A phenylalanine sits between an arginine and a serine on the surface of this bacterial HxlR family transcriptional regulator, offering a nonpolar ring amid polar neighbors. The site around it takes in helices bearing charged and polar side chains, short strands, and a loop with two adjacent prolines.

The target sequence: MKRMPTSCPAEITLHVIGERWKVVIPWFLLQKTMRFSDLLHSMNGITQKMLTQQLKELERDRIVHRTVYPQVPPKVEYSLTPLGRSLEPIVEAMHRWGD

The starting design, a helical minibinder of 94 residues: PSPKERVEELGDMADSFMDYLAVPVYLLEDPEVERKYEALSRRFDAIVDEVDAREHTDEEYRAIIKRLEKILKELEDLTREVIRKLREKAAAAQ

Backbone model:
Amino acid sequence: MKRMPTSCPAEITLHVIGERWKVVIPWFLLQKTMRFSDLLHSMNGITQKMLTQQLKELERDRIVHRTVYPQVPPKVEYSLTPLGRSLEPIVEAMHRWGD
Amino acid sequence: PSPKERVEELGDMADSFMDYLAVPVYLLEDPEVERKYEALSRRFDAIVDEVDAREHTDEEYRAIIKRLEKILKELEDLTREVIRKLREKAAAAQ
């Protein structure tokens, strides 16, 4: 995904988290490392296809990291990168306002 | 292990297959594969809901074991199909 040039720094943030799931997924991952099924069942209304797309986009934007452990069957976990964790003040503020 | 413990083991294995397959299934952009994966997911979720709804007898857990074993076999078959198709797609792209 291309990053847009912008005259307002907040537009850079909106490019990354300007969709519903782009905030909700990092909020859960701030709590702990999670498996795909953990995320799927924590988020009402998301489909498997939609969650896959969202995770791919977050990984491409360097917000989320996908770890595959070599075992049978493979174990797959999602976590926040350091960049993703830096969104914590924004994500937490949005959560507090929505209370 | 008890039948309940065996259900938990098989459930964790199926869950791991589902987690692993999620990305490659949708990367293929193959509607038939997506339909198979989604059908397996619904069948597995139904079993999880059943197990979570109440305690079961050992006989009931043994019936659930047979259903999970069938799902696991189908997940293994789907995994091989997905890997094969991804290799074919990569070869065609060269």

A script chose mutations one at a time, and each mutant was compared with the incumbent, the best design up to that point. All structures and outcomes came from predicting and scoring the complexes, and none was measured.

The first mutant put arginine in place of Val23, on the binder's first helix, and it ranked far higher than the start. The starting design could not be placed reliably on the target. With Arg23, the binder settled into a defined position, forming a salt bridge with the target's Glu59 and resting against its Lys56 and Arg66. Arginine's length and positive tip probably let it reach an acidic partner that valine could not use, outweighing the like charge of Arg66 nearby. This mutant became the incumbent.

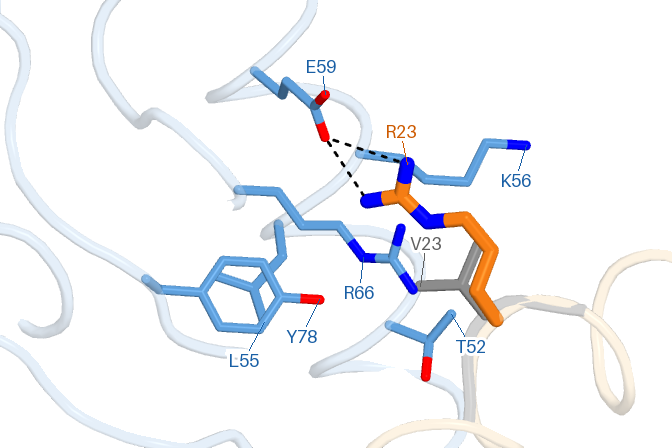
Arginine in place of binder Val23, with the old side chain in gray, the new one in orange, and target residues including Lys56, Glu59 and Arg66 in blue. Only one of the repeated predictions is pictured each time, with dashes for its possible hydrogen bonds; the text goes by what most predictions agree on, which may be fewer bonds.

Phenylalanine in place of the binder's neighboring Ala22 was computed to be strongly unfavorable. The alanine had tucked against the target's Phe36, and the mutant had no dependable binding position. A methyl group apparently fitted where a second aromatic ring had no room.

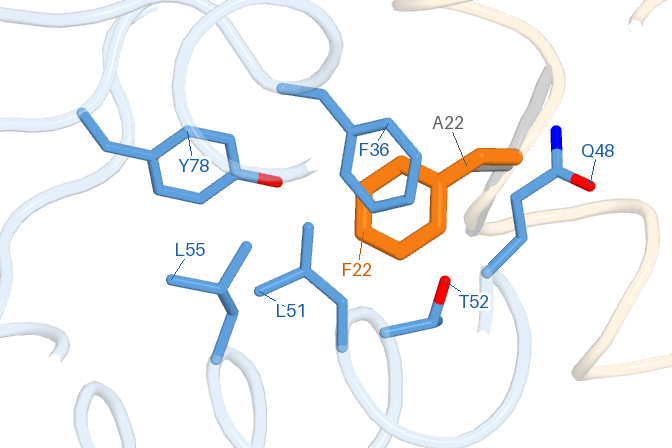
Phenylalanine in place of Ala22, overlaid on the incumbent's pose near target Phe36, Thr52 and Leu55.

With lysine in place of Tyr20, also on the first helix, the design ranked far lower. Tyr20 had lain against the target's Pro74 and Val76, and without it the predicted arrangement became uncertain. Those nonpolar residues likely suited a broad ring better than a flexible, charged chain.

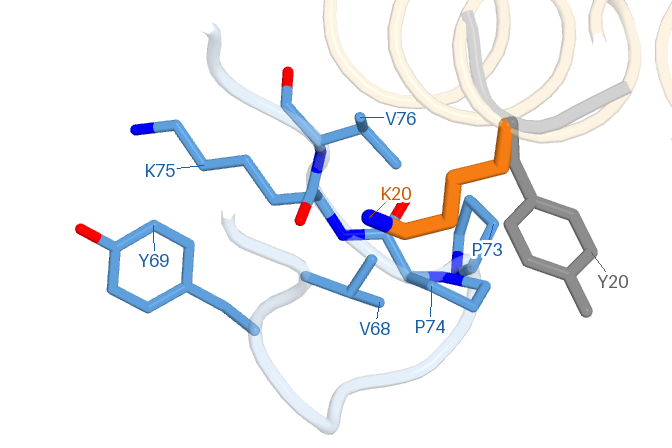
Lysine in place of Tyr20, overlaid on the incumbent's pose near target Pro73, Pro74 and Val76.

Glutamate in place of the same Tyr20 ranked far lower too, again leaving no trustworthy model of the complex. Since opposite charges fared alike, the likely problem was the loss of the ring from the target's Pro74 and Val76, or the cost of putting any charge against them.

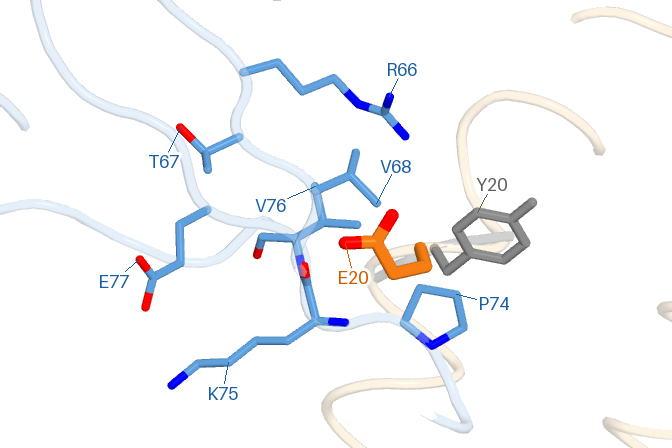
Glutamate in place of Tyr20, overlaid on the incumbent's pose near target Arg66, Pro74 and Val76.

On the binder's second helix, asparagine in place of Glu38 was computed to be highly unfavorable. Both side chains only grazed the target's Gln48. Elsewhere, the binder's Tyr26 traded contact with target Gln48 for Gln53, and binder Leu27 came to rest on target Lys56. These shifts suggested some movement at the interface, but did not explain so large a drop.

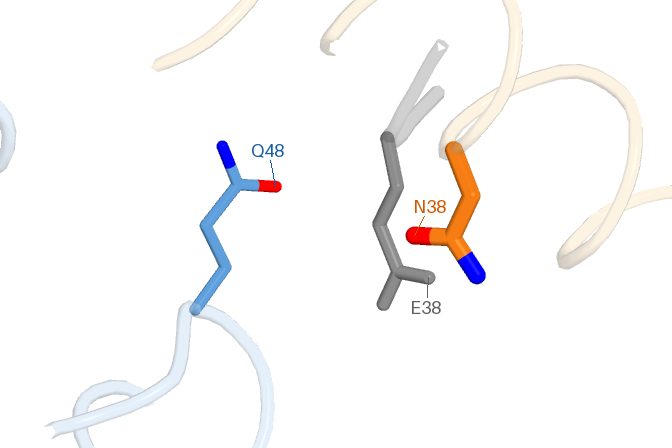
Asparagine in place of Glu38, beside target Gln48.

One helical turn along, glutamine in place of Ser41 ranked far below the incumbent. The serine had made a hydrogen bond with the target's Gln48, whereas the glutamine hardly met it. Glutamine can form hydrogen bonds too, but its extra length may have carried the polar group past the useful spot.

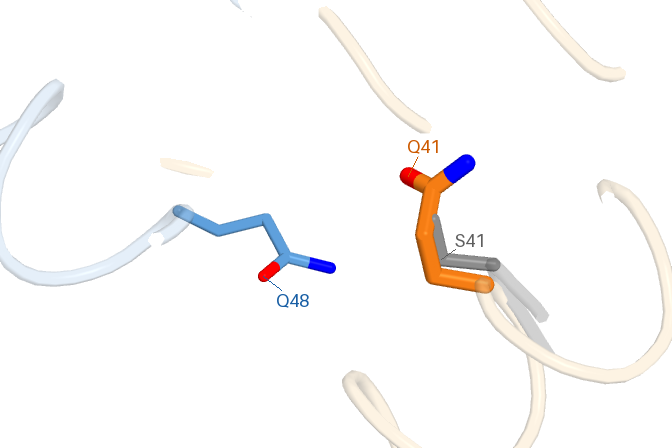
Glutamine in place of Ser41, beside target Gln48.

Serine in place of Asp19, on the first helix, was computed to be very unfavorable. Asp19 had engaged three consecutive target residues, with a salt bridge to Arg35, packing against Phe36, and hydrogen bonds to both the backbone and side chain of Ser37. The mutant could not be positioned with confidence. A lone neutral hydroxyl presumably could not replace a carboxylate serving several partners at once.

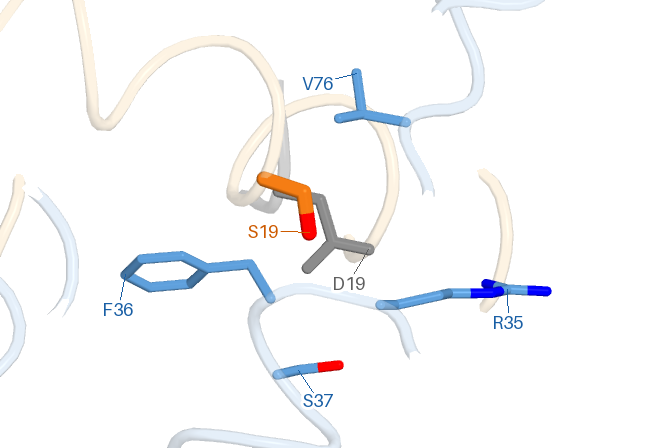
Serine in place of Asp19, with target Arg35, Phe36 and Ser37.

Glutamate in place of the binder's Met18 left the ranking about where it was. Methionine had brushed the target's Gln48, and glutamate made similarly faint contact with Ser37, Leu40 and Gln48. The position seemed peripheral enough to take either a nonpolar or a charged side chain. The incumbent kept Met18.

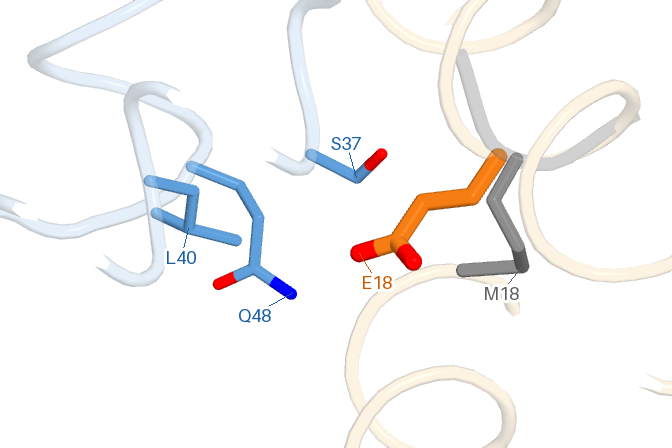
Glutamate in place of Met18, with target Ser37, Leu40 and Gln48.

The mutant with glutamate in place of Asp15, on the first helix, ranked higher. Aspartate had only just reached the target's Arg35 and Ser37. Glutamate packed against both, making a salt bridge to the arginine and a hydrogen bond to the serine, although it also came near the negative charge of target Asp38. With the charge unchanged, the gain plausibly came from the reach of one extra methylene group. Glu15 joined Arg23 in the new incumbent.

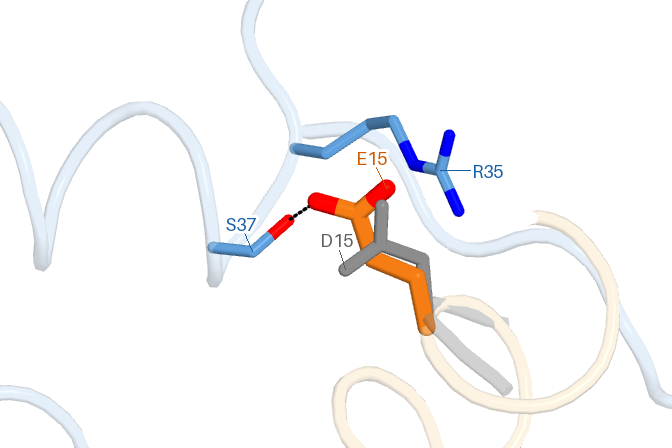
Glutamate in place of Asp15, with target Arg35 and Ser37.

Glutamine in place of Tyr26, farther along that helix, was computed to be strongly unfavorable. The tyrosine had spread across the target's Gln48, Lys49 and Thr52, and the mutant lacked a convincing binding mode. Even polar residues have carbon atoms for a ring to lean on, and the slimmer glutamine probably could not cover them as well.

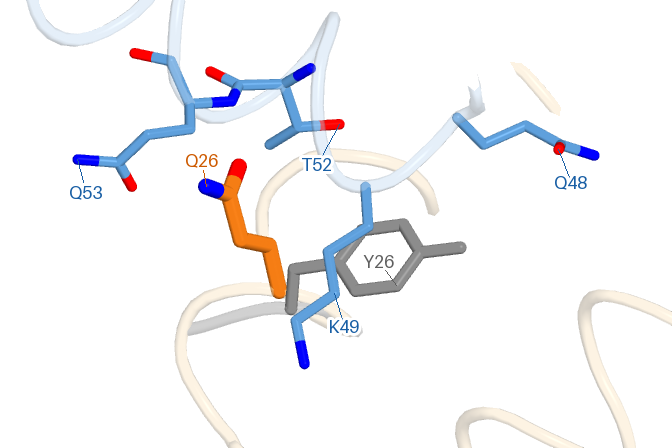
Glutamine in place of Tyr26, overlaid on the incumbent's pose near target Gln48, Lys49 and Thr52.

Tryptophan in place of the binder's Glu15 ranked far lower. It still lay against the target's Ser37, but gave up the hydrogen bond there, along with the packing and salt bridge to Arg35. A rigid, bulky ring appeared poorly matched to this polar patch.

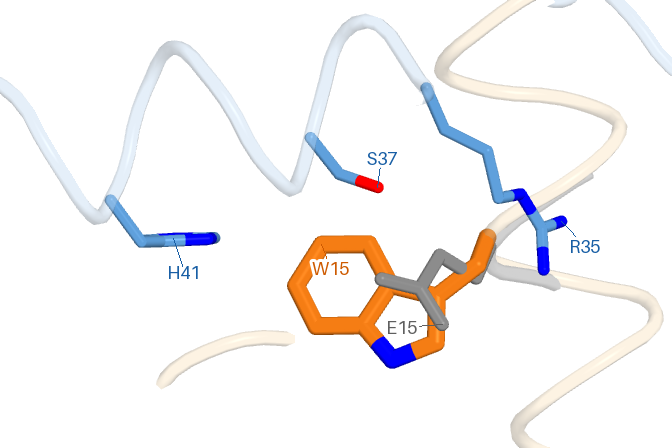
Tryptophan in place of Glu15, with target Arg35, Ser37 and His41.

Glutamate in place of Tyr20 came up again, now in a binder carrying Glu15, and once more ranked far lower. With the ring gone from the target's Pro74 and Val76, no reliable placement emerged. The added contacts at binder position 15 evidently could not make up for that loss.

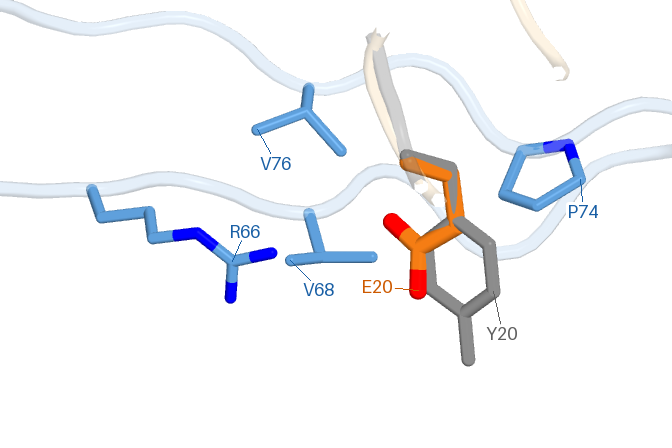
Glutamate in place of Tyr20, with target Arg66, Val68, Pro74 and Val76.

Tyrosine in place of Asp49, on the second helix, was computed to be roughly neutral. Neither residue kept any consistent contact with the target, which probably explains why so large a chemical change mattered so little. The mutation was not carried forward.

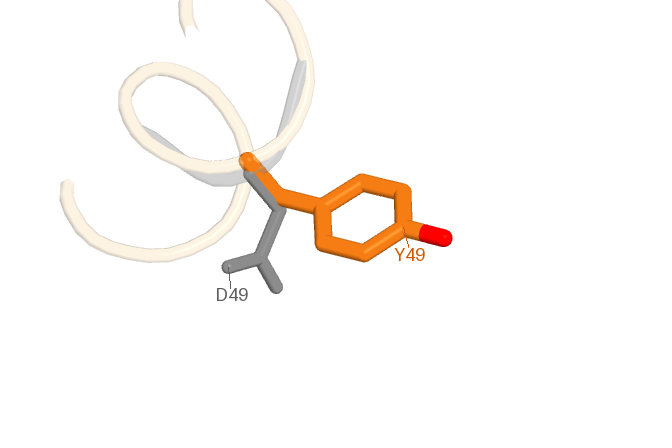
Tyrosine in place of Asp49, with no target residue near enough to be drawn.

Back on the first helix, tryptophan in place of Ser16 ranked about level with the incumbent. Serine had hydrogen-bonded to the target's Arg35 and sat against Pro73. Tryptophan lost the hydrogen bond, kept the proline contact and added packing on target Lys75, while the binder's Glu15 no longer lay close to target Asp38. Gains and losses may have canceled, and Ser16 stayed.

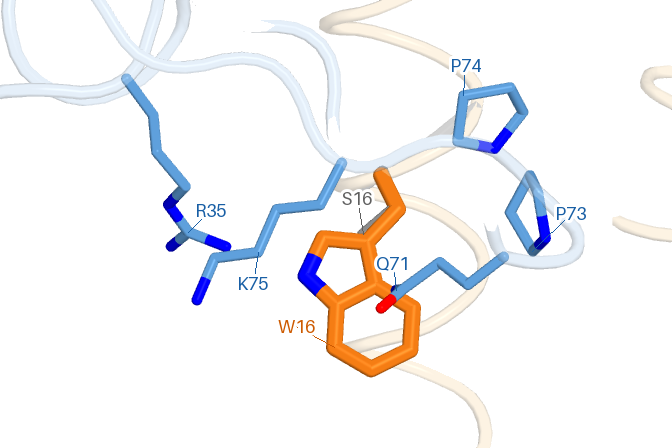
Tryptophan in place of Ser16, with target Arg35, Pro73 and Lys75.

Arginine in place of the binder's Glu15 made little difference to the ranking. The salt bridge with target Arg35 gave way to a pairing of like charges, yet the new arginine still packed on Arg35 and hydrogen-bonded to Ser37. That hydrogen bond and the packing on Arg35 were shared by glutamate and arginine, and missing with aspartate and tryptophan. Reach and a polar tip therefore seemed to matter more here than the sign of the charge. The incumbent retained Glu15.

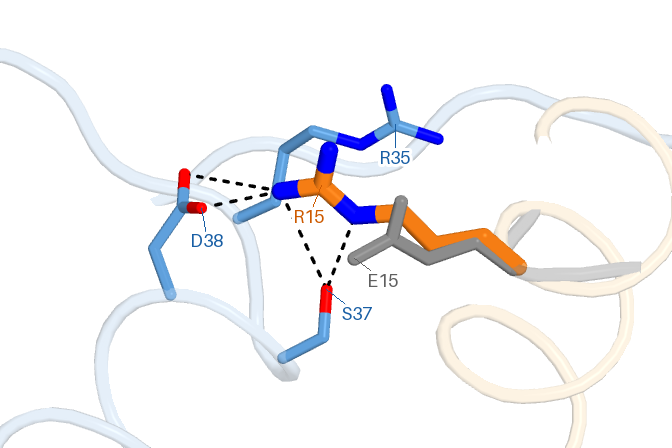
Arginine in place of Glu15, with target Arg35, Ser37 and Asp38.

Tryptophan in place of the binder's Arg23 was computed to be unfavorable. The ring touched a wider area of the target, adding Leu55, Glu59 and Tyr78 to the packing on Lys56 and Arg66, and binder Glu15 was no longer near target Asp38. However, the salt bridge to Glu59 was gone, and the broader packing apparently did not fully replace it.

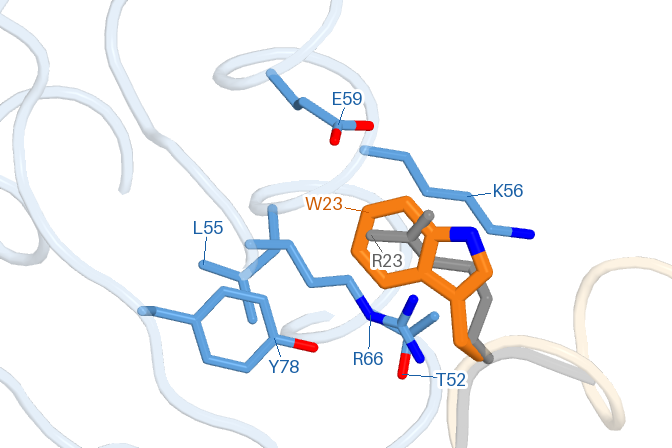
Tryptophan in place of Arg23, with target Leu55, Lys56, Glu59, Arg66 and Tyr78.

With glutamine in place of Asp19, the binder ranked far lower. The well-defined contacts with the target's Arg35, Phe36 and Ser37 gave way to an uncertain complex. Taken with the earlier serine mutant, this suggested that polarity alone was insufficient, and that the spot called for aspartate's charge, its compact shape, or both.

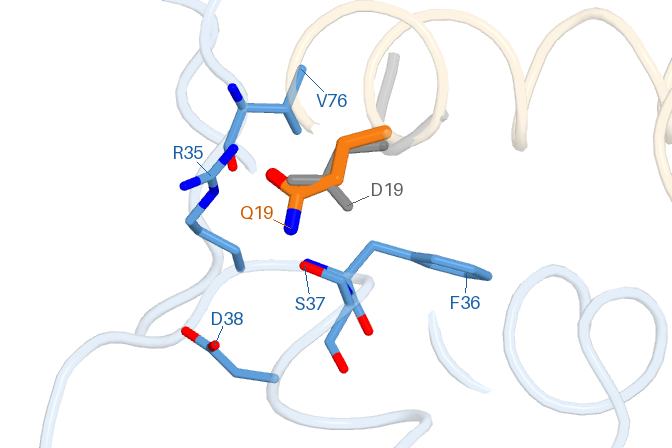
Glutamine in place of Asp19, overlaid on the incumbent's pose near target Arg35, Phe36 and Ser37.

Glycine in place of the binder's Arg23 was computed to be highly unfavorable. The salt bridge with target Glu59 and the packing on Lys56 and Arg66 vanished, leaving only a glancing contact with Thr52. Tryptophan had at least preserved packing, which may explain its smaller penalty. Glycine also tends to loosen a helix.

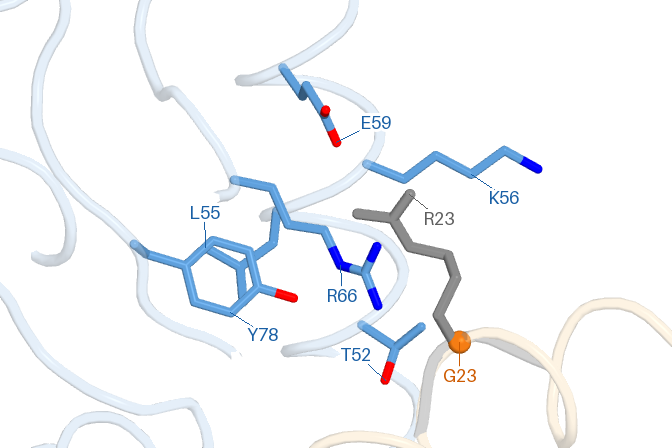
Glycine in place of Arg23, with target Thr52, Lys56, Glu59 and Arg66.

Aspartate in place of Leu27, on the first helix, ranked higher. Leucine had merely skimmed the target's Lys56, whereas aspartate formed a salt bridge with it. The binder's Glu15 also ceased to lie near target Asp38, but that had happened in other mutants without a gain, so the new charge pair was the likelier cause. Asp27 was kept.

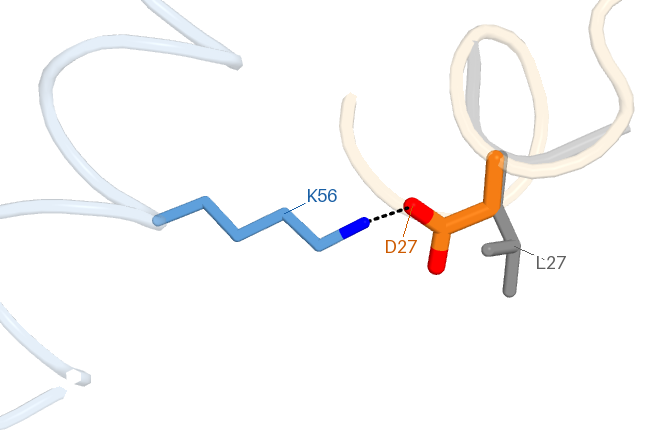
Aspartate in place of Leu27, beside target Lys56.

That mutant was the best design overall and ranked far higher than the start, with a confidently predicted interface. It carried glutamate in place of Asp15, arginine in place of Val23 and aspartate in place of Leu27.

Its sequence: PSPKERVEELGDMAESFMDYLARPVYDLEDPEVERKYEALSRRFDAIVDEVDAREHTDEEYRAIIKRLEKILKELEDLTREVIRKLREKAAAAQ

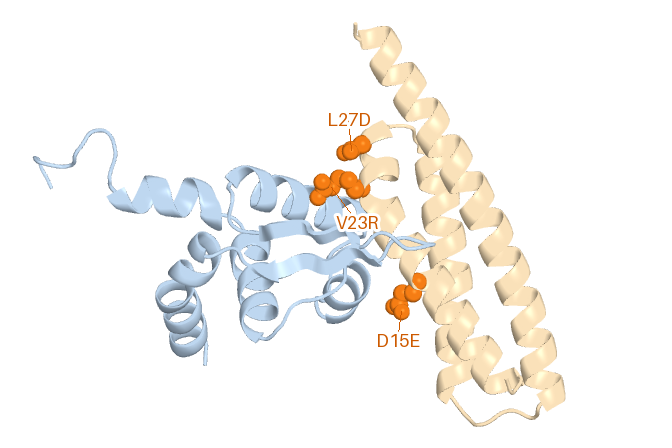
The whole final complex, with the target in pale blue, the binder in pale orange, and the side chains that differ from the start as orange spheres.

Against this target, the predictions favored a binder whose first helix matched a row of chemically different patches. At one end, the target's Arg35 and Ser37 were best met by aspartate at binder position 19 and a long, flexible, hydrogen-bonding side chain at 15, either glutamate or arginine. A small residue at binder position 22 suited target Phe36. Tyrosines at 20 and 26 supplied broad packing, the first on the target's Pro74 and Val76, the second across its Gln48, Lys49 and Thr52. Complementary charges completed the row, with binder Arg23 facing target Glu59 and binder Asp27 facing target Lys56.

On the second helix, the predictions favored keeping Ser41, hydrogen-bonded to target Gln48, and Glu38, for reasons the contacts left unclear. The final model also had binder Met13 and Phe17 against target Pro73, binder Glu34 paired with target Lys49, and binder Tyr37 on target Gln48, although no mutant tested them. Binder positions 16, 18 and 49 each tolerated the one substitution tried. The changes to avoid, as computed, were a bulky ring at 15 or 22, a charged or slim polar chain in place of the tyrosine at 20 or 26, a neutral substitute for Asp19, a longer side chain at 41, and a residue at 23 unable to form the salt bridge with the target's Glu59.